Target, the VRR-NUC domain-containing protein from Apibacter (possibly one domain of it): MSKTLKTYNSTPPIDKEKKIARKRNNLESKLQRACIKWFKYQYPQEVIFAIPNGGKRSKIEAAIMKGEGVLQGVSDLFVMSGKNGYNGLFVEMKTGSNTLSSYQKQFIKTAQDKGYKTEVCYSFEEFIEKVTEYLN
Starting binder, a 91-residue minibinder: SMLNFIKEIKNKKIRKQAKKINKLIKKKKKISKIIKAFKKLEKLVPKDHPAREPIKELIKKLENGEIGDDYEEIKIDFQEIVVHHLMAEKQ

Predicted complex (target, then binder):
């Protein structure tokens, strides 16, 4: 028996649902990268940053990250600029028919209650329009 | 809408072709028609223009079947070409 720390002979097979989820994650990443590239070109004096809270984790890893302050449902991007009485802009990026999780809905509600603008964007075009509206 | 960004393309022939491509993608027309439309766009763009290579790469992905008929991926790639390479040119 090999001592390579396998509970079975190989990594678990990737099922159909995991393959579809990876493709959707790749599209969201592609969309987000296009948005960040545009933002940095258009507003070089402004600050935007990503909040990387995604990914599948073991129960132990998830507990460690929660203890380190990772909050479920936090939007993908934050624009660090106060405008029109708002303290900043959170943006959730989505592609296709993806919907908000219950954690994402709760975060958005909380952010709104605390004086932040929030947007959910399903396209590069929508991101450009909403961010331009907020900053101008 | 994507038309607002396409309107900012200064070259009239490039702008007109980009409008055609946008319509083809939106209506989910045959991939072969979309490829032909991108090839026409490539020819309208000067050889040393920074948009030339991204258009060429998208055509290759479509011809090789890497994207297949994933119109959302085609749309994202097209939008990036328009916003970053065709409309963002400062003269």
């Amino acid at each position: 028996m090999s001592k390579t720390l396998k509970t079975y002979n190989s990594t678990p097979p990737i099922d159909k649902e995991k393959k579809i989820a990876r493709k959707r994650n790749n599209l969201e990443s592609k969309l987000q990268r296009a948005c960040i590239k545009w933002f940095k070109y258009q507003y070089p004096q402004e600050v935007i940053f990503a909040i990387p809270n995604g990914g599948k984790r073991s129960k132990i890893e998830a507990a460690i990250m929660k203890g380190e302050g990772v909050l479920q449902g936090v939007s993908d991007l934050f624009v660090m600029s106060g405008k029109n009485g708002y303290n900043g802009l959170f943006v959730e990026m989505k592609t296709g028919s993806n919907t908000l999780s219950s954690y994402q809905k709760q975060f958005i509600k909380t952010a709104q209650d605390k004086g932040y603008k929030t947007e959910v964007c399903y396209s590069f075009e929508e991101f450009i329009e909403k961010v331009t509206e907020y900053l101008n | 809408s994507m038309l607002n960004f396409i309107k900012e393309i200064k070259n009239k022939k490039i702008r007109k072709q980009a409008k055609k491509i946008n319509k083809l993608i939106k209506k989910k027309k045959k991939i072969s028609k979309i490829i032909k439309a991108f090839k026409k766009l490539e020819k309208l763009v000067p050889k040393d223009h920074p948009a030339r290579e991204p258009i060429k790469e998208l055509i290759k992905k479509l011809e090789n079947g890497e994207i297949g008929d994933d119109y959302e991926e085609i749309k994202i790639d097209f939008q990036e070409i328009v916003v970053h390479h065709l409309m963002a040119e400062k003269q």

The site on the target was built mostly from two helical stretches. One carried K23, L27, K30, L31, R33, A34, K37, W38, Y41 and Q42, a mix of positive charges, greasy side chains and two aromatic rings. The other carried F124, E125 and I128, with T95, G96 and Y122 in nearby loops. Both the structures and the outcomes described here were computed, not measured, so every ranking is a prediction and nothing is known about real binding.

The starting binder met this surface chiefly with helix 5. There E73 and D77 formed salt bridges with the target's K30, I76 lay against K30 and L31, Q79 touched F124, V83 reached W38, F124 and I128, and H84 sat on K37 and W38. In the loop before that helix, D70 paired with K23. Helix 1 added M2 and F5 near E125. Each mutant below was built on the template, meaning the best design up to that point, and was compared with it.

The first mutant carried M2V, I76V and E80D. M2, at the start of helix 1, touched the target's E125 and hydrogen-bonded to it through its backbone. I76, in helix 5, rested on K30 and L31, and E80, further along that helix, made only slight contact with A34, K37 and F124. The mutant was predicted to bind more weakly, and the template was kept. The model gave no trustworthy placement for it, so there were no new contacts to read. Two of the substitutions shortened hydrophobic side chains, which may have cost some contact, but the three were not separated.

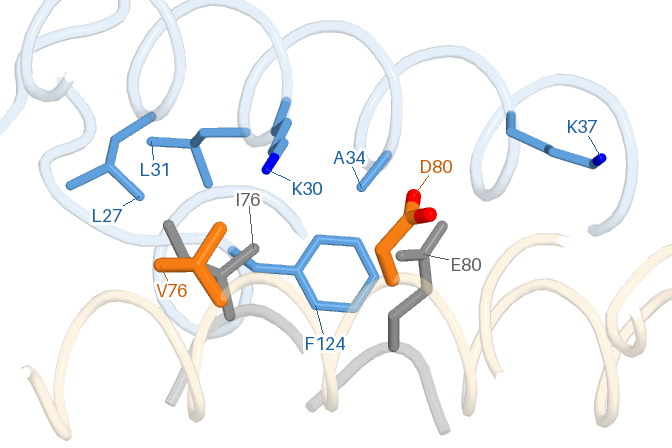
Close-up of I76V and E80D, with the old side chains in gray, the new ones in orange and the target's residues, including K30, L31 and K37, in blue. Each close-up shows one of several predicted models, with close polar atoms joined by dashes; only those that persist from model to model count as bonds in the text.

The next mutant combined F5Y, K61M and E80S. F5 in helix 1 lay against the target's E125 and I128. K61 in helix 4 sat near K30, two positive charges close together, and E80 was again the lightly engaged residue near A34, K37 and F124. This was a poorer predicted binder than the template, which stayed in place. Its pose was too uncertain to interpret, so neither the added hydroxyl at 5 nor the removed charge at 61 can be judged by itself.

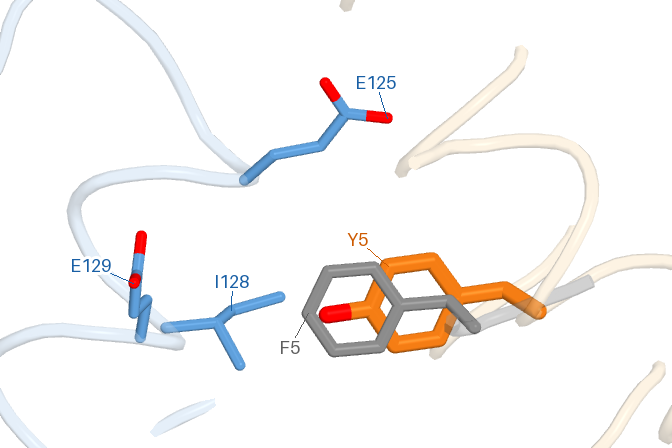
Close-up of F5Y, with the target's E125, I128 and E129 drawn.

E8R and D77Y came next. E8, in helix 1, had no lasting contact with the target, while D77 in helix 5 held a salt bridge with K30. The calculation disfavored the pair, and the template did not change. No dependable pose came out. D77Y removed a negative charge facing a lysine, which probably hurt, though E8R was changed at the same time.

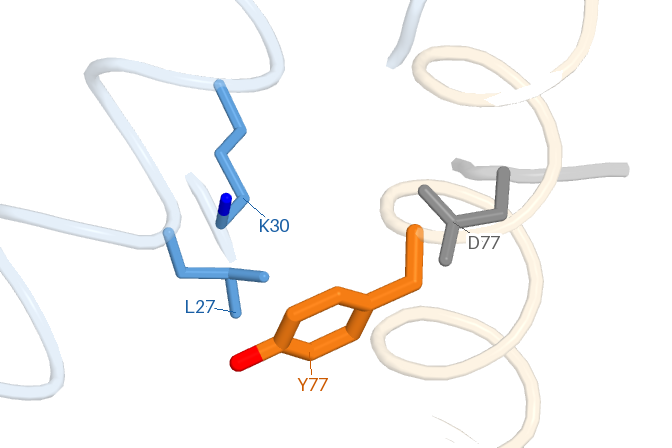
Close-up of D77Y, with the target's L27 and K30 drawn.

Another mutant joined S1L to H84D. S1, in the loop at the binder's beginning, hydrogen-bonded to the target's E129 through its backbone, and H84 in helix 5 lay on K37 and W38. The double mutant underperformed the template in silico and was dropped. With no reliable pose, the contacts did not show which substitution was responsible.

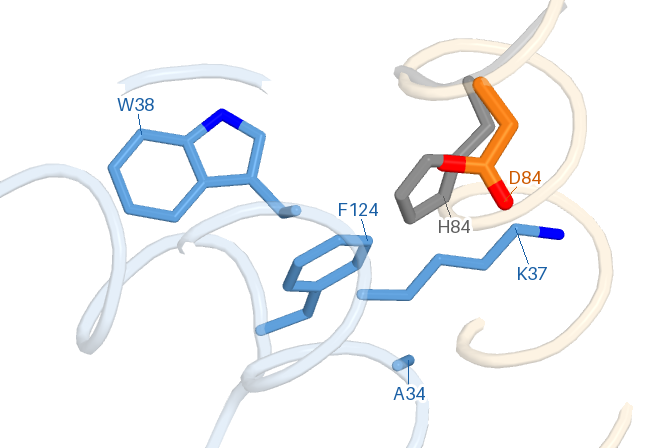
Close-up of H84D, the variant laid onto the earlier design's pose, with the target's A34, K37, W38 and F124 drawn.

E8R was then paired with G68D. Neither E8 nor G68, which lies in the loop before helix 5, had a steady contact with the target. The calculation put this mutant about level with the template, and it was not carried forward. D68 formed a salt bridge with K23, but D70 lost its own bridge to that lysine, and A88 let go of Y41. The near tie probably reflects one acid replacing another at the same positive charge. R8 still touched nothing.

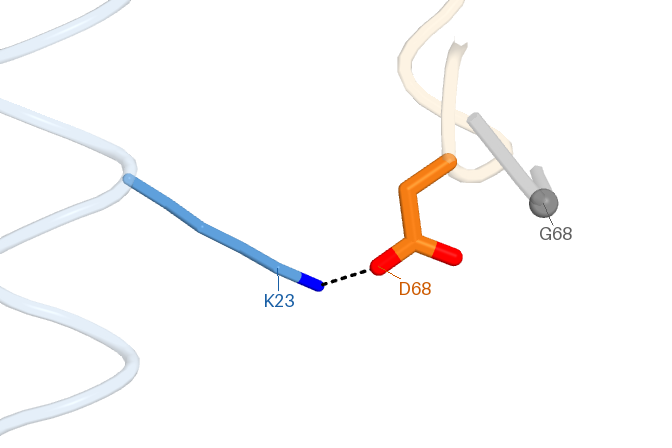
Close-up of G68D, with the target's K23 drawn.

Three substitutions in helix 5 followed: E73I, Q79N and E80M. E73 touched L27 and formed a salt bridge with K30, Q79 lay on F124, and E80 had only its slight contacts with A34, K37 and F124. This mutant was predicted to bind more tightly and became the new template. I73 kept a contact with K30 but lost the bridge and L27. N79 stayed on F124, and M80 now covered R33, A34 and K37. The binder also shifted on the target: F5 reached F124 but left E125, E8 gained a hydrogen bond to Y41, and K75 a salt bridge with E125, while the backbone hydrogen bonds of S1 and M2 were lost. The longer, greasier M80 may have helped, but the trio could not be divided at this stage.

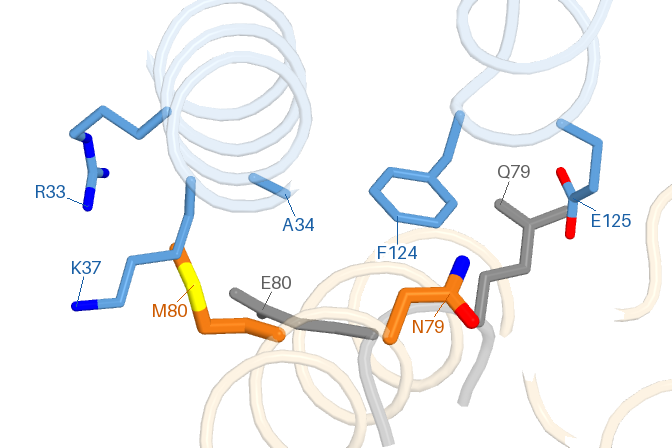
Close-up of E80M and Q79N, with the target's R33, A34, K37, F124 and E125 drawn.

On this template, I73E was combined with M80P. I73 touched K30, and M80 spanned R33, A34 and K37. The mutant was predicted to bind far more weakly, so the template stood. No convincing placement was found. Proline tends to disrupt a helix, and position 80 lies within helix 5, so M80P is a plausible cause, though the pair alone did not prove it.

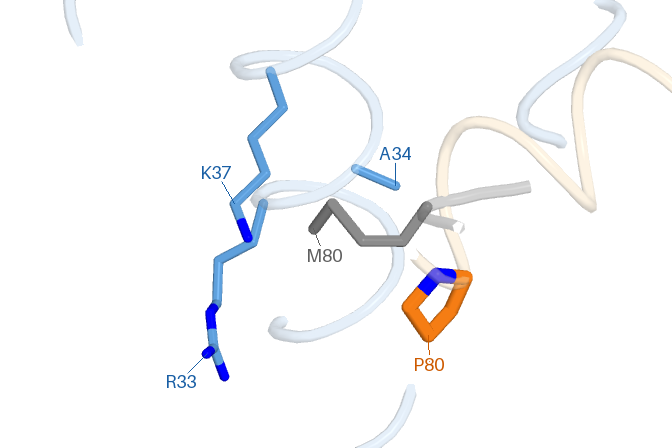
Close-up of M80P, with the target's R33, A34 and K37 drawn.

E8K was made as a single substitution. In the current template, E8 in helix 1 hydrogen-bonded to the target's Y41. The lysine version was a poorer predicted binder and was set aside. K8 had no steady contact, the pose moved, and M80 no longer touched R33. Loss of the hydrogen bond to Y41 is the likeliest reason.

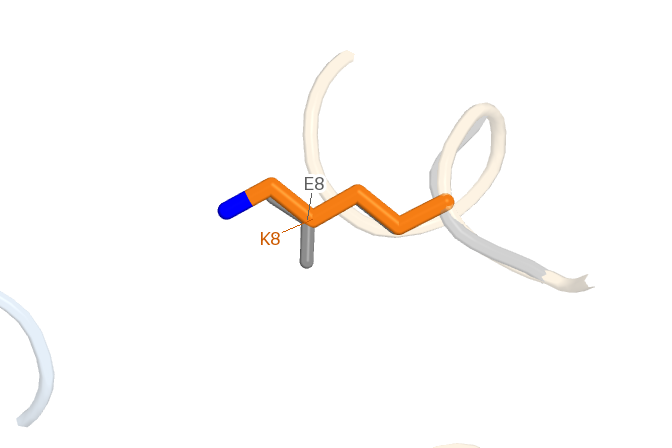
Close-up of E8K, the old binder laid onto the new pose, with no target residue close enough to be drawn.

Helix 1 was changed again with L3H and F5L. L3 lay against the target's E125, and F5 against F124 and I128. The double mutant outperformed the template in silico and replaced it. H3 had no steady contact, while L5 touched W38 and F124. Leucine kept position 5 hydrophobic beside two aromatic rings, but the contacts do not explain why it should surpass phenylalanine, and the share due to L3H is unknown.

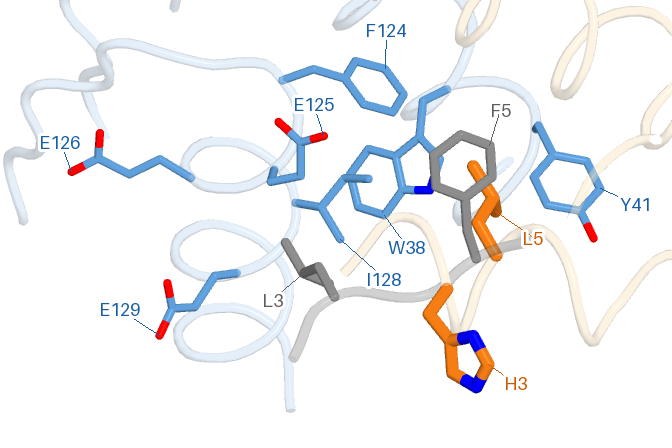
Close-up of F5L and L3H, with target residues including W38, F124, E125 and I128 drawn.

The next mutant had one substitution, L86Q. L86, near the end of helix 5, sat against the target's Y41. The calculation strongly disfavored the change, and the template was retained. Q86 still touched Y41, so the contact was not lost but altered in character: a polar amide probably suits the aromatic ring less well than leucine does.

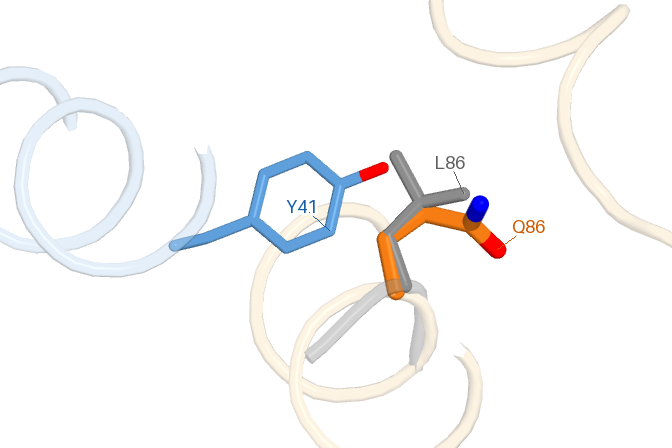
Close-up of L86Q, the old binder laid onto the new pose, with the target's Y41 drawn.

I73E was then tested alone. I73 touched only K30. The mutant was favored by the calculation and became the template. E73 made salt bridges with both K23 and K30 and touched L27, and its neighbor E72 gained a hydrogen bond to the backbone of G96. A negative charge between two lysines is the likely advantage. Because this substitution was isolated, it also casts back on earlier results: E73I was probably not what had helped the helix 5 trio, and M80P becomes the stronger suspect in the failure of its pair.

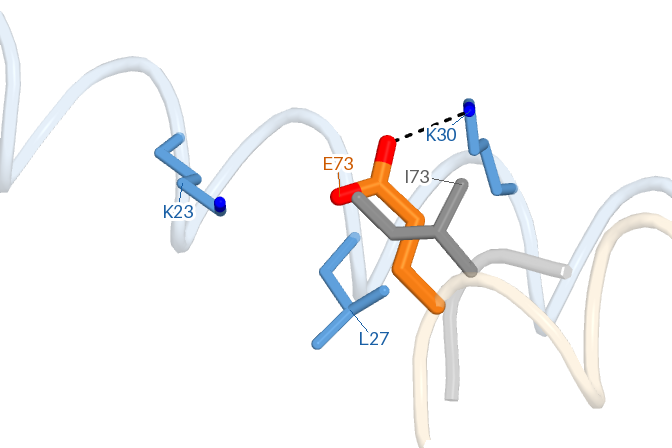
Close-up of I73E, with the target's K23, L27 and K30 drawn.

L86V and M87Y altered two neighbors in helix 5. L86 lay on Y41, and M87 touched K37 and Y41. Together they were predicted to bind much more weakly, and the template remained. V86 no longer reached the target, and Y87 kept Y41 but lost K37. The hydrogen bonds from E8 to Y41 and from K90 to the backbone of Y41 also disappeared. The shorter valine probably could not fill the place of leucine, though the part played by M87Y is unresolved.

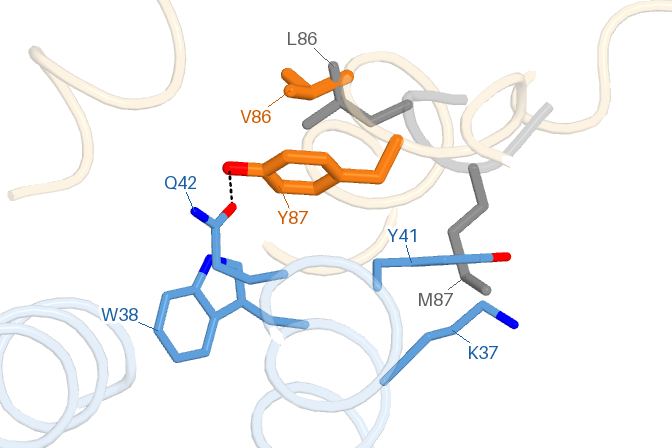
Close-up of M87Y and L86V, with the target's K37, W38, Y41 and Q42 drawn.

Another mutant carried L5F, D77E and V83I. L5 in helix 1 touched W38 and F124. In helix 5, D77 contacted K30 and formed a salt bridge with it, and V83 lay against K37, W38 and F124. The result was a far poorer predicted binder, and nothing was carried forward. No pose could be trusted. All three substitutions kept the general character of the side chain while enlarging it, so crowding is possible, but no single one can be blamed.

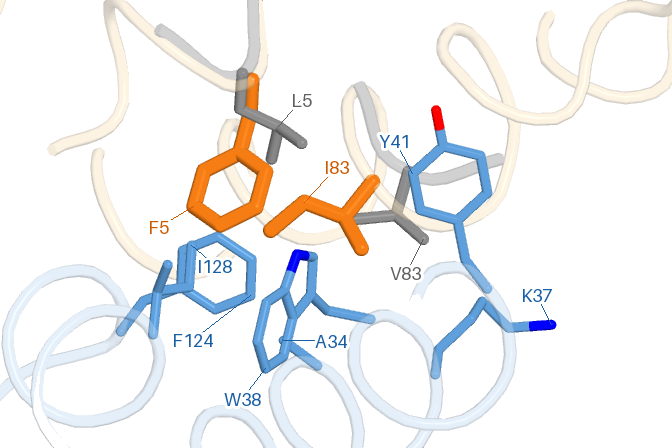
Close-up of V83I and L5F, the variant laid onto the earlier design's pose, with target residues including W38, Y41 and F124 drawn.

E73Y and K75W placed two aromatic residues in helix 5. E73 bridged K23 and K30 and touched L27, while K75 formed a salt bridge with E125. This pair underperformed the template by a wide margin in silico, leaving it unchanged. The placement was unreliable. Both substitutions removed a charge that had faced its opposite on the target, which probably explains much of the drop.

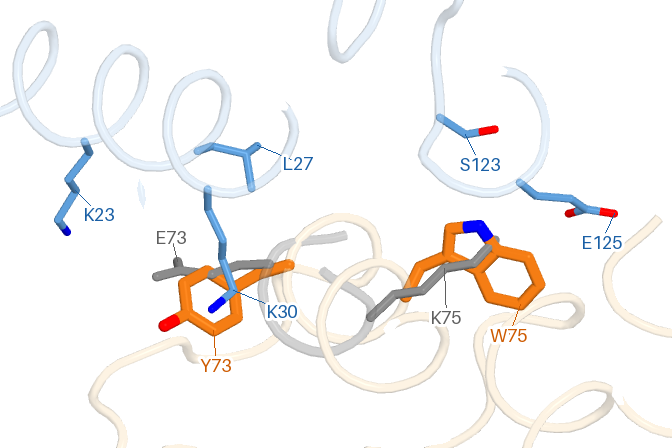
Close-up of E73Y and K75W, with the target's K23, L27, K30, S123 and E125 drawn.

D77Q was next joined with N79I. D77 had its salt bridge with K30, and N79 touched F124. The double mutant was predicted to bind more weakly, and the template was kept. Q77 had little left to do with K30, I79 stayed on F124, M2 lost F124 and E125, and E72 lost its hydrogen bond to G96. The missing charge at 77 is a likely contributor, but the effect of N79I was not isolated.

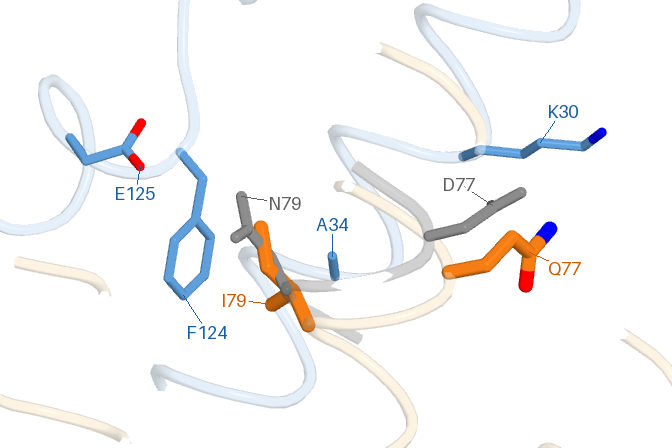
Close-up of N79I and D77Q, with the target's K30, A34, F124 and E125 drawn.

N79A and H84E were then introduced together. N79 lay on F124, and H84 rested on K37. This mutant was a better predicted binder and took over as the template. A79 still touched F124, E84 formed a salt bridge with K37, and the backbone of M2 regained its hydrogen bond to E125. The new pairing of opposite charges at 84 is the most evident gain, although N79A may have contributed.

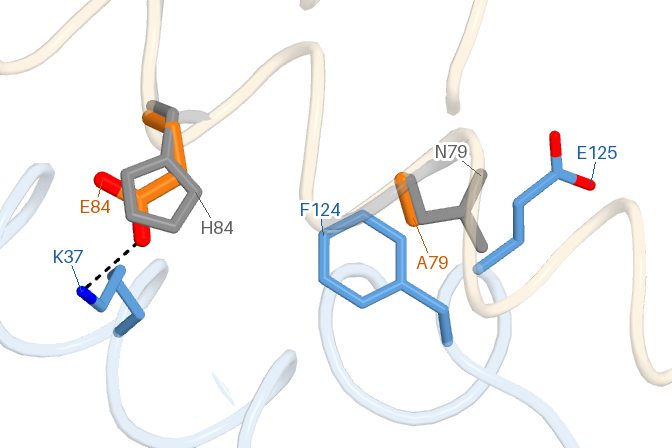
Close-up of N79A and H84E, with the target's K37, F124 and E125 drawn.

E8W was made alone. E8 again held its hydrogen bond to Y41. The substitution was disfavored by the calculation, and the template was not replaced. W8 had only marginal contact with Y41, so the large aromatic side chain apparently did not make up for the lost hydrogen bond.

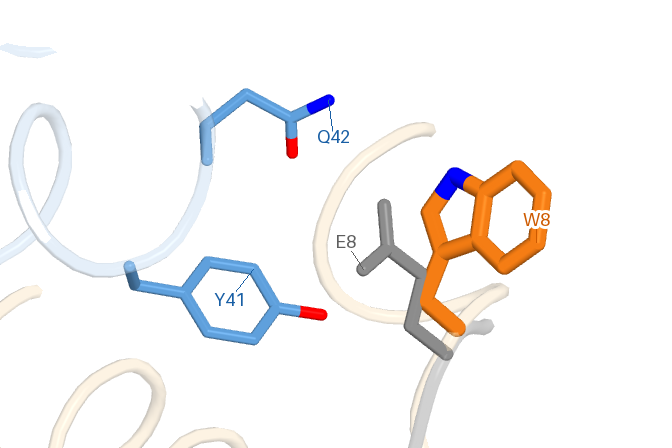
Close-up of E8W, with the target's Y41 and Q42 drawn.

The overall best was therefore the mutant that introduced N79A and H84E. Compared with the starting binder it carried L3H, F5L, Q79A, E80M and H84E, with E73 back in place. It was predicted to bind far more tightly than the start, in a pose the model placed with confidence.
Best design: SMHNLIKEIKNKKIRKQAKKINKLIKKKKKISKIIKAFKKLEKLVPKDHPAREPIKELIKKLENGEIGDDYEEIKIDFAMIVVEHLMAEKQ

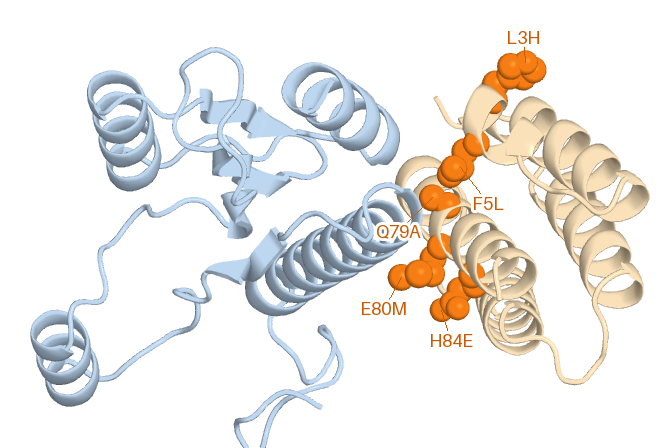
The whole complex of the best design, with the target in pale blue, the binder in pale orange and the side chains that differ from the start as orange spheres.

For this target, the predictions favor a helix that sets acids against the lysines and hydrophobic side chains against the greasy and aromatic patches between them. Position 73 wants glutamate, facing K23 and K30; this is the best-supported charge, since I73E helped alone. Position 77 seems to want aspartate opposite K30: tyrosine, glutamine and even glutamate appeared only in mutants that fell, though always with other changes. D70 covers K23, and a second acid at 68 merely took over its role. Glutamate at 84 looks suited to K37, while aspartate there was tried only in a losing pair.

Among the hydrophobic positions, 86 is the clearest. It wants leucine against Y41, as glutamine alone was very costly and valine failed alongside M87Y. Methionine at 80 fits over R33, A34 and K37, and proline there is best avoided. Leucine at 5 and valine at 83 suit the surface around W38 and F124, though the evidence for both comes from combined substitutions. Position 79 touched F124 whether it was glutamine, asparagine, isoleucine or alanine, so that contact alone says little about which is best.

In helix 1, position 8 wants glutamate for its hydrogen bond to Y41, since lysine and tryptophan each did worse alone. In general, the predictions advise against removing acids that face the target's lysines, putting a polar side chain at 86, or judging a substitution by whether it merely keeps a contact.